# Side-chain changes in a nanobody against a BrnT family toxin

The target is a BrnT family toxin from Hyphomicrobiales: MRSPRFTWDPAKNRLNLAKHGIAFEDVVSMFDGPRAERQDDRFDYGEIRNVAIGLANGHETTVIYTVNDDGQIRIISAWRSIEG

The starting binder is a nanobody, numbered sequentially along its chain: QVQLQESGGGLVQAGGSLRLSCAASGTIDSLNVMGWYRQAPGKERELVAGIFSSGIAYYADSVKGRFTISRDNAKNTVYLQMNSLKPEDTAVYYCAVFTIVFTDPVTARNYWGQGTQVTVSS

Predicted complex (target, then binder):
Amino acid sequence: MRSPRFTWDPAKNRLNLAKHGIAFEDVVSMFDGPRAERQDDRFDYGEIRNVAIGLANGHETTVIYTVNDDGQIRIISAWRSIEG
Amino acid sequence: QVQLQESGGGLVQAGGSLRLSCAASGTIDSLNVMGWYRQAPGKERELVAGIFSSGIAYYADSVKGRFTISRDNAKNTVYLQMNSLKPEDTAVYYCAVFTIVFTDPVTARNYWGQGTQVTVSS
């Protein structure tokens, strides 16, 4: 394997699981299915950030990610919707 | 705030058809999913179909080939065409919207309608 399709900061993954109940391993399947997405350009994050809503294990899931120069998807955070 | 108004439920014989509609009022982000869920007595609420703002649809296995979801983005309205109805389709059908809210930090909200009864007699 030269590079995996997905990457993430392991510390961010642990924090996301503790805070939102979602591990990034469980989000990767979302990228093989239908989703809606756009770039989040509200701030200069020092990188291009994308916001997507799709399905992870049959549940509507929101993810923040970027794409590295190698084409890898780097997952930054993920969560499920809150009743409004 | 988003409010959802369902219509189109009712009583129908097995093999028949119904068309549900749900209009969303208020402001939703262009990045959203609208869908239909159902709950039969004594059962958990379950997905029926969803459709992304892009127009891409997905379905529960139990309704594939019989139900078609569609949406009108200009009206923020989602439709469910239900054909070849079976008694096991009897349930309260709920419209739902899942939308991104660009706060700091970004969040996602879901909104639900009050539900419409669909009853399929044998």

All structures and effects described here were computed from predicted interfaces, and none was measured.

## 1. D29Q

The predicted effect of D29Q, in CDR1, was positive. The aspartate had formed a salt bridge with target R38, whereas the neutral glutamine made no lasting contact. Binder S30 also lost its hydrogen bond to R38, while binder I100 gained contact with target I53. The salt bridge was evidently dispensable, though the contacts do not clearly explain the gain. This mutant became the best design so far.

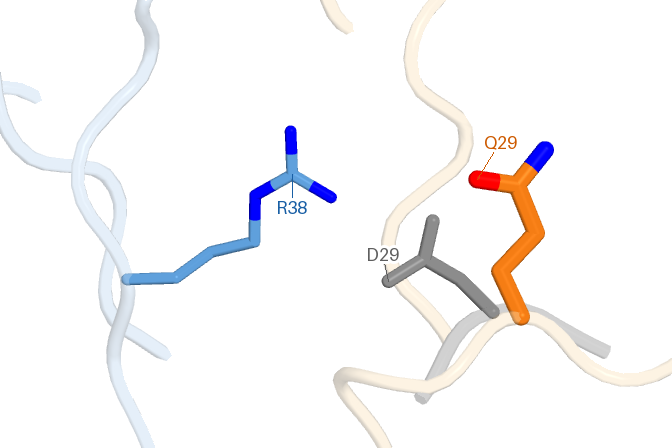
D29Q near target R38, with the old side chain in gray, the new one in orange and target residues in blue. In every panel, a dashed line is a polar contact in that particular model; the text counts only contacts that most of the models share.

## 2. V106Y/R109F

V106Y/R109F, in CDR3, was predicted to bind much more weakly. Y106 touched target W79 as the valine had, and F109 added target G84 to the arginine's contact with I82. Elsewhere in the loop, binder I100, F102 and D104 lost target V51, D40 and F43, respectively. The aromatic rings may have displaced the loop, but this mutant could not separate their effects. It was discarded.

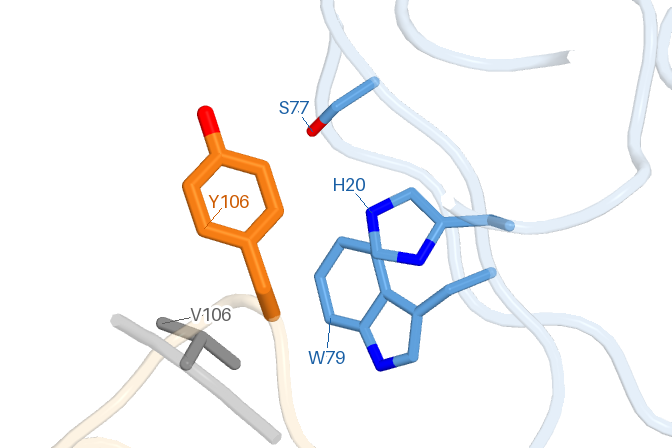
V106Y with target H20, S77 and W79, the old binder laid onto the new pose.

## 3. F98H

F98H, also in CDR3, was expected to hurt badly. The phenylalanine had rested against target E60, and the smaller, more polar histidine lay against target S81 instead. Despite some new contacts, binder V106 left target W79, and binder A108 lost both its contact with S81 and its backbone hydrogen bonding to I82. That suggests a loosened grip on the target's C-terminal stretch. F98 was retained.

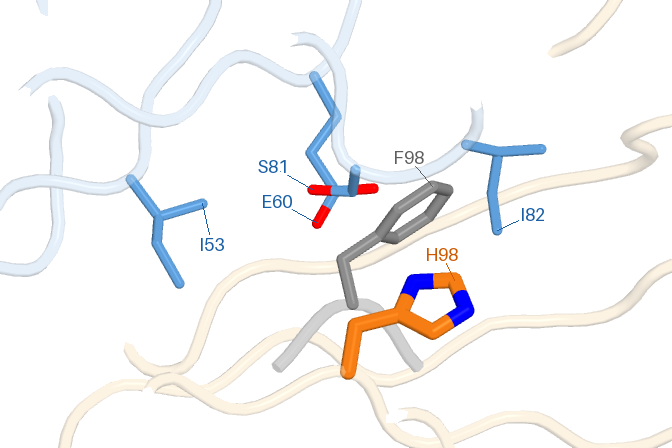
F98H among target I53, E60, S81 and I82.

## 4. F98H/N110I

F98H/N110I was predicted to bind more tightly than the best design so far. H98 now lay against target I53 and E60 and hydrogen-bonded to S81. I110, further along CDR3, gave up the asparagine's hydrogen bonds to S81 but still touched that residue and kept the backbone pairing with target I82 and G84.

Since F98H alone had hurt, its effect depended on position 110. Perhaps removing the asparagine freed S81 to bond with the histidine. N110I was never tested alone, and both mutations were carried forward.

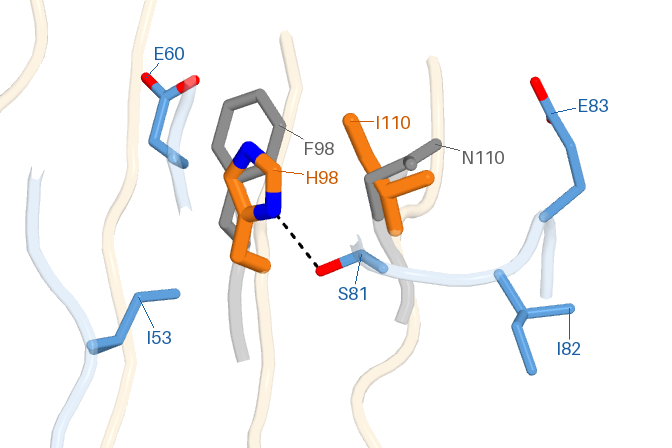
F98H/N110I with target I53, E60, S81, I82 and E83.

## 5. V106Y

By the model, V106Y alone made binding far less likely. The valine had sat between target V51 and W79. The tyrosine left V51, lay against S77 and W79, and made a backbone hydrogen bond to W79. Meanwhile, binder F102 lost target D40 and binder T103 lost its backbone hydrogen bond to target R42. Both Y106 mutants thus disturbed the nearby loop, suggesting that the ring was too bulky. Valine stayed.

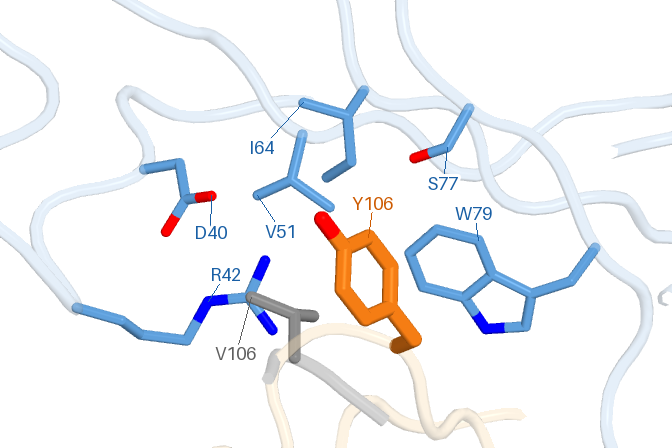
V106Y with target D40, R42, V51, I64, S77 and W79.

## 6. L31I

The CDR1 mutation L31I had a strongly negative predicted effect and was rejected. Leucine had covered target A36, E37, V51 and I53. Isoleucine touched R38 but no longer reached I53, which binder H98 also lost. The two side chains are equal in size, but isoleucine branches closer to the backbone, so shape probably mattered on this largely hydrophobic patch.

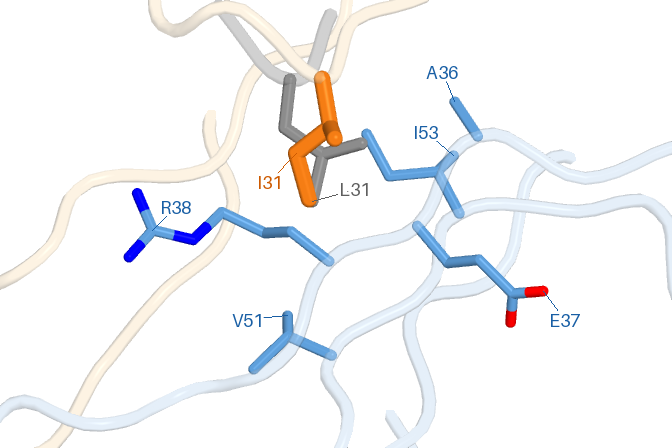
L31I beside target A36, E37, R38, V51 and I53.

## 7. H98L/I110T

H98L/I110T was expected to hurt considerably. L98 kept contact with target I53 and E60 and added I82, but its hydrocarbon side chain could not hydrogen-bond to S81. T110 only grazed S81 and I82, without the isoleucine's backbone bonds to I82 and G84. In CDR1, binder L31 lost target V51 and binder V33 lost target I53. Either mutation could have contributed, and neither was kept.

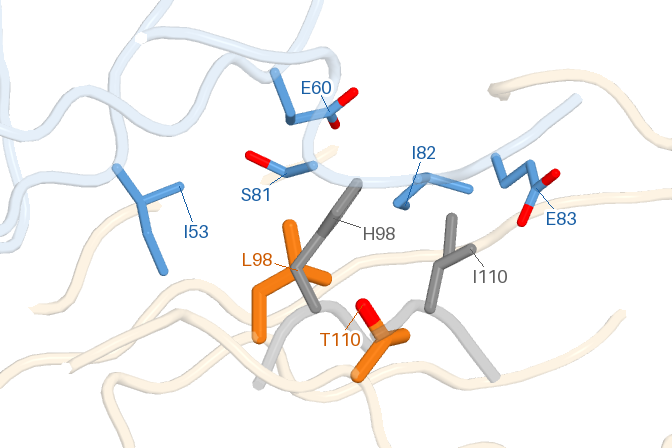
H98L/I110T with target I53, E60, S81, I82 and E83.

## 8. I110T

On its own, I110T was predicted to bind far more weakly. The threonine hardly met target S81, and the backbone bonds to I82 and G84 were again missing. Binder V106 and A108 also came away from target W79 and S81, respectively. Threonine branches like isoleucine but is smaller and polar, so with H98 present, this position appeared to need more hydrophobic bulk. I110 remained.

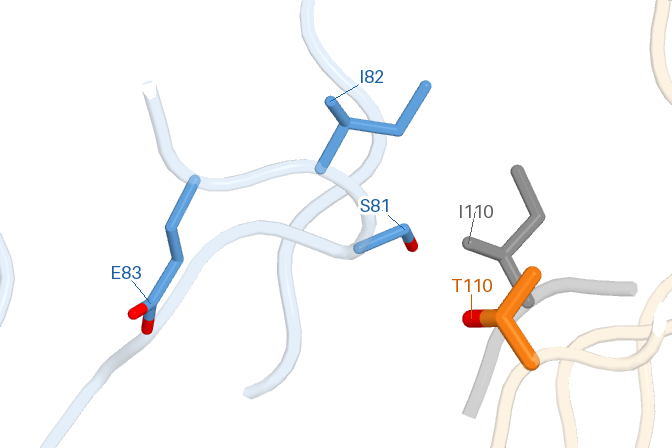
I110T next to target S81, I82 and E83.

## 9. I100R

I100R, in CDR3, made the nanobody much less likely to bind, by the model. The isoleucine had nestled against target I53 and T62. The mutant could not be placed reliably, so its contacts are unknown. A long, charged side chain was plausibly a poor match for this uncharged strand surface, and the mutation was dropped.

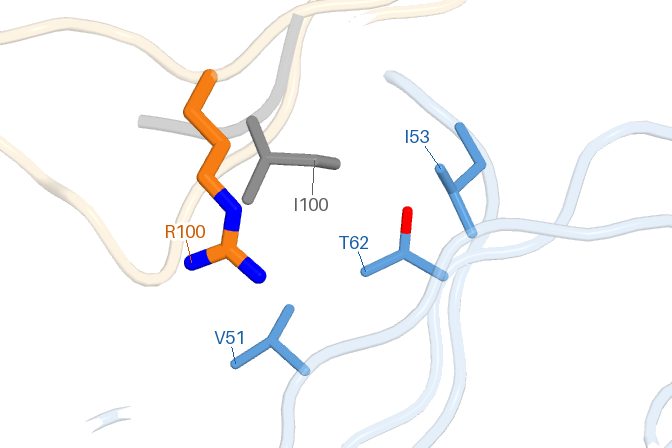
I100R near target V51, I53 and T62, the mutant laid onto the earlier design's pose.

## 10. R109Y

The CDR3 mutation R109Y was expected to help. In the best design so far, the arginine touched only target G84. The tyrosine covered I82 as well, and binder T107 also gained I82, although binder D104 lost target F43. A flat ring may offer the isoleucine a better packing surface than a flexible, charged chain does. The result also hinted that Y106 was the main problem in mutant 2. R109Y was carried forward.

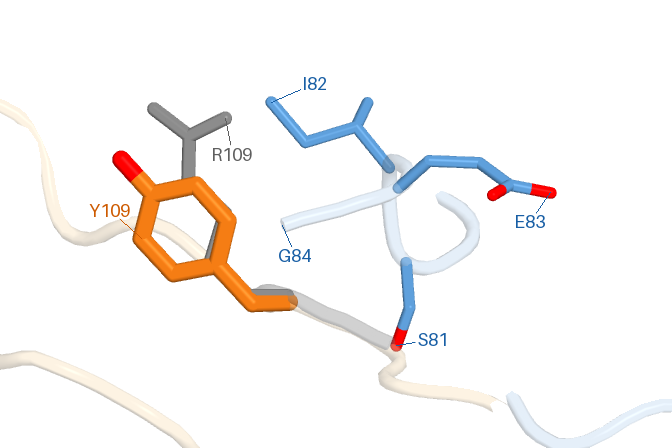
R109Y alongside target S81, I82, E83 and G84.

## 11. S30Q

S30Q, in CDR1, left predicted binding essentially unchanged. The serine had only brushed target R38, while the longer glutamine lay against it and formed a hydrogen bond. That bond brought no clear benefit, perhaps because it merely replaced bonds to water. Serine was kept.

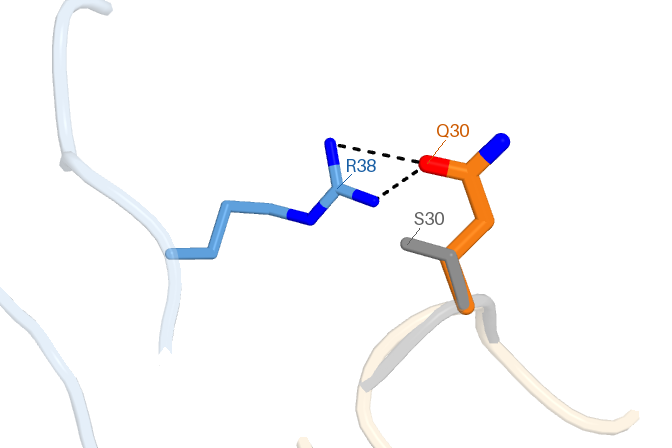
S30Q near target R38.

## 12. L31T

The predicted effect of L31T was strongly negative. Threonine kept target A36 and E37 and added R38, but lost the leucine's hydrophobic partners, V51 and I53. Binder F52 lost I53 too. Both replacements at position 31 branched near the backbone and missed I53, which suggests that leucine's reach mattered. L31 stayed.

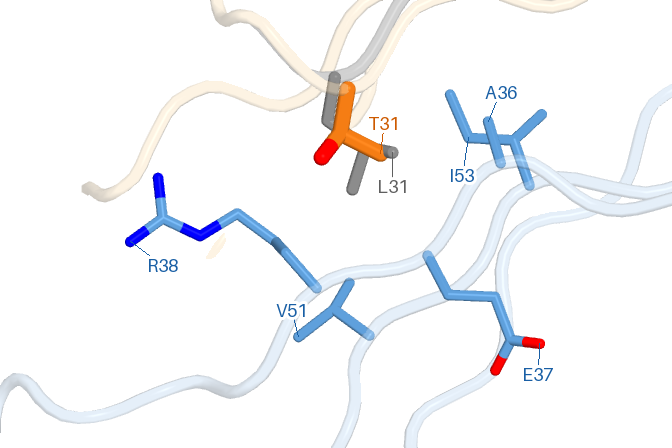
L31T with target A36, E37, R38, V51 and I53.

## 13. A108Y

A108Y, in CDR3, was expected to hurt severely and was discarded. The alanine had fitted against target W79 and S81 while its backbone paired with I82. No dependable binding arrangement emerged for the mutant. Where main chains approach so closely, there was probably no room for a tyrosine ring.

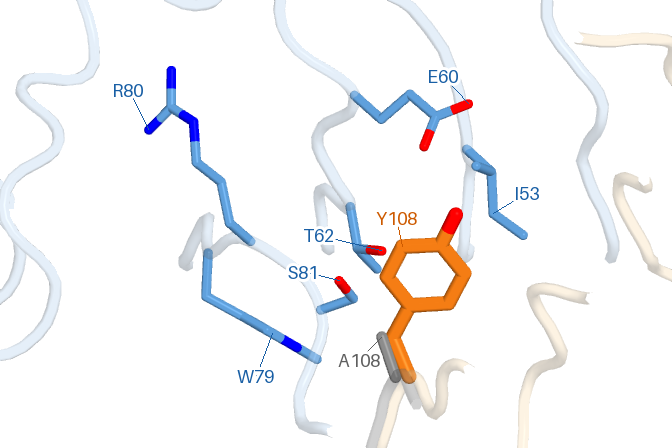
A108Y among target I53, E60, T62, W79, R80 and S81.

## 14. F52S/F102L

F52S/F102L was predicted to bind much more weakly. In CDR2, F52 had spread over target P34, R35, A36 and I53, whereas serine scarcely reached A36. In CDR3, L102 kept target R38 and R42, including the backbone bond to R42, but lost D40 and V51. Each mutation removed a broad aromatic surface, and their shares of the damage could not be separated. Both phenylalanines were retained.

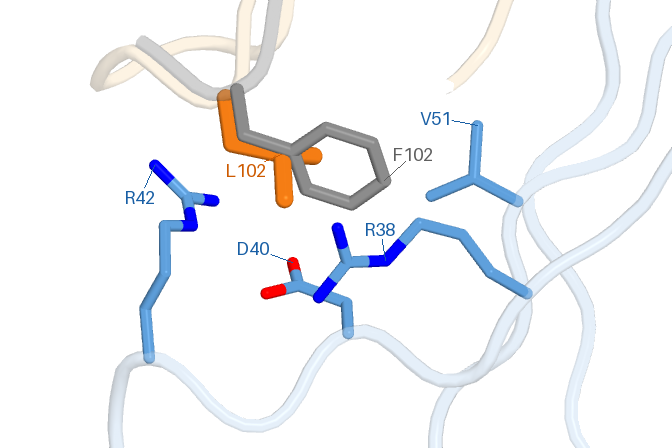
F102L beside target R38, D40, R42 and V51.

## 15. S30T

The predicted effect of S30T was neutral. Like serine, threonine made only glancing contact with target R38. Together with S30Q, this suggested that position 30 tolerated different polar residues and contributed little. The best design so far was unchanged.

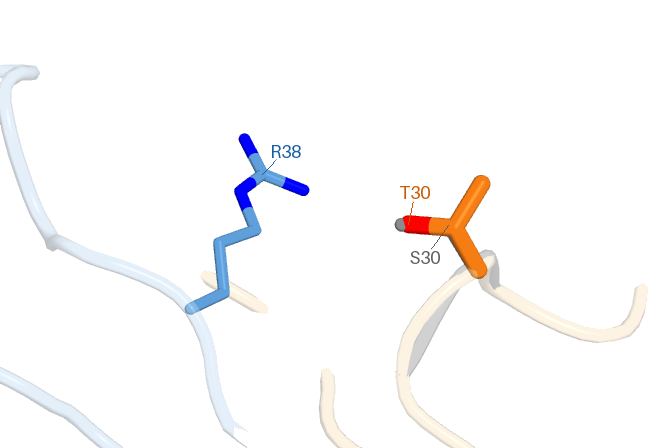
S30T near target R38.

## 16. A108V/Y109W

By the model, A108V/Y109W was far less likely to bind. A108 had tucked against target W79 and S81, and Y109 had covered I82 and G84, but the mutant's placement was too uncertain to assign contacts. Crowding at position 108 would agree with A108Y, although the larger tryptophan could also have been responsible. Neither mutation was adopted.

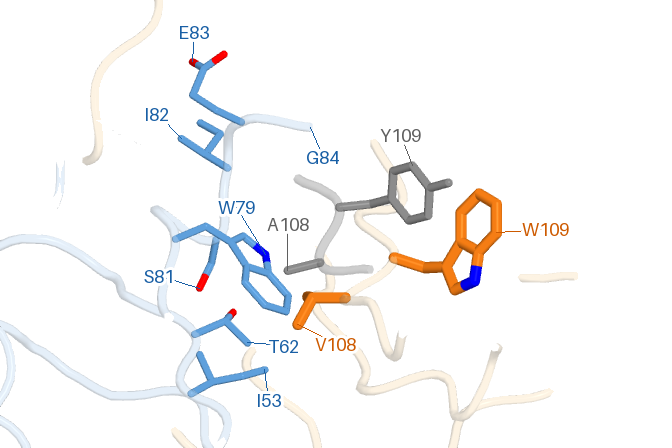
A108V/Y109W with target I53, T62, W79, S81, I82, E83 and G84.

## 17. I110F

I110F was expected to hurt, though less than I110T had. Phenylalanine preserved the backbone bonds to target I82 and G84 and the contacts with S81 and E83, and it added packing against I82. Binder Y58 no longer packed against target E60. These changes do not readily explain the decline, though the ring may have fitted less comfortably. Isoleucine was kept.

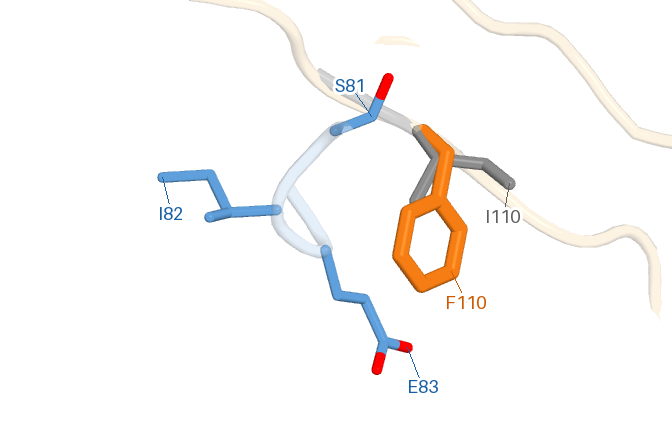
I110F next to target S81, I82 and E83.

## 18. I100L

I100L had a large negative predicted effect. Leucine still touched target I53 but exchanged T62 for V51. Binder F52 and H98 both lost I53, and binder F102 lost target D40. With neither arginine nor leucine tolerated, the site seemed to require isoleucine's shape as well as its hydrophobicity. I100 remained.

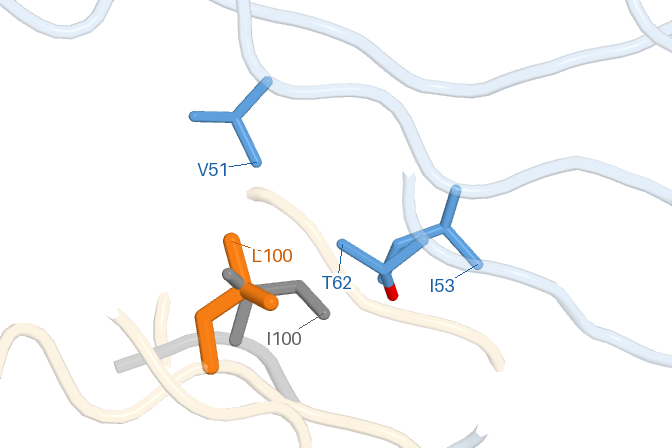
I100L against target V51, I53 and T62.

## 19. F102Y/T103S

F102Y/T103S, in CDR3, was predicted to bind far more weakly. Both positions kept their backbone hydrogen bonds to target R42, and Y102 still touched R38, R42 and V51, but it lost D40. The added hydroxyl at 102 or the missing methyl at 103 may have unsettled the loop, though such modest contact changes do not account for so large an effect. The mutant was discarded.

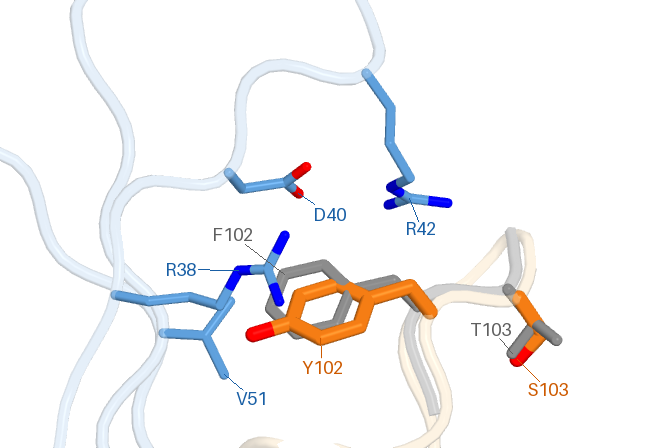
F102Y/T103S with target R38, D40, R42 and V51.

## What the predictions favor

The best design overall was D29Q/F98H/R109Y/N110I. It had a confidently modelled interface and was predicted to bind much more tightly than the starting nanobody.

Its sequence was: QVQLQESGGGLVQAGGSLRLSCAASGTIQSLNVMGWYRQAPGKERELVAGIFSSGIAYYADSVKGRFTISRDNAKNTVYLQMNSLKPEDTAVYYCAVHTIVFTDPVTAYIYWGQGTQVTVSS

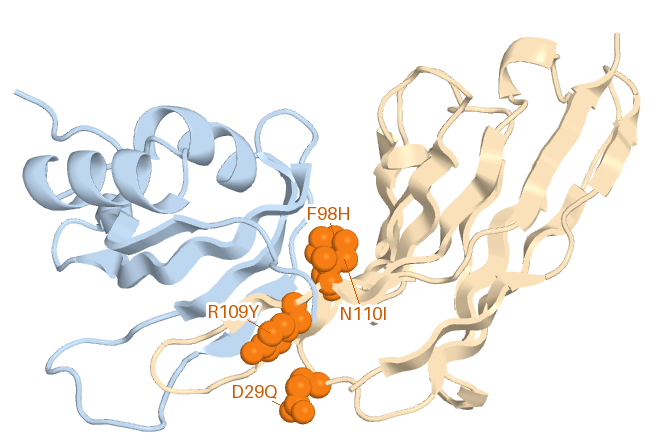
The final complex, with the target in pale blue, the binder in pale orange and the side chains that differ from the start as orange spheres.

On the target's strand surface around V51, I53 and T62, the predictions favored precisely shaped aliphatic side chains: leucine at binder position 31 and isoleucine at 100. Binder F52 covered target P34 to A36, and binder F102 lay against R38, D40, R42 and V51. Both rings appeared worth keeping, although they were changed only in double mutants. Binder Y37 and Y58 hydrogen-bonded to target E60 but were never mutated.

Along the target's C-terminal stretch, from W79 to G84, the predictions favored backbone pairing through binder positions 108 and 110. The preferred side chains were a compact valine at 106, a small alanine at 108, tyrosine at 109, and isoleucine at 110 combined with a histidine at 98 that could bond to target S81.

The changes to avoid were added bulk at binder positions 106 and 108, arginine at 100, threonine or phenylalanine at 110, H98 alongside N110, and even swaps between leucine and isoleucine at 31 or 100. Polar contacts from binder positions 29 and 30 to target R38 brought no predicted advantage.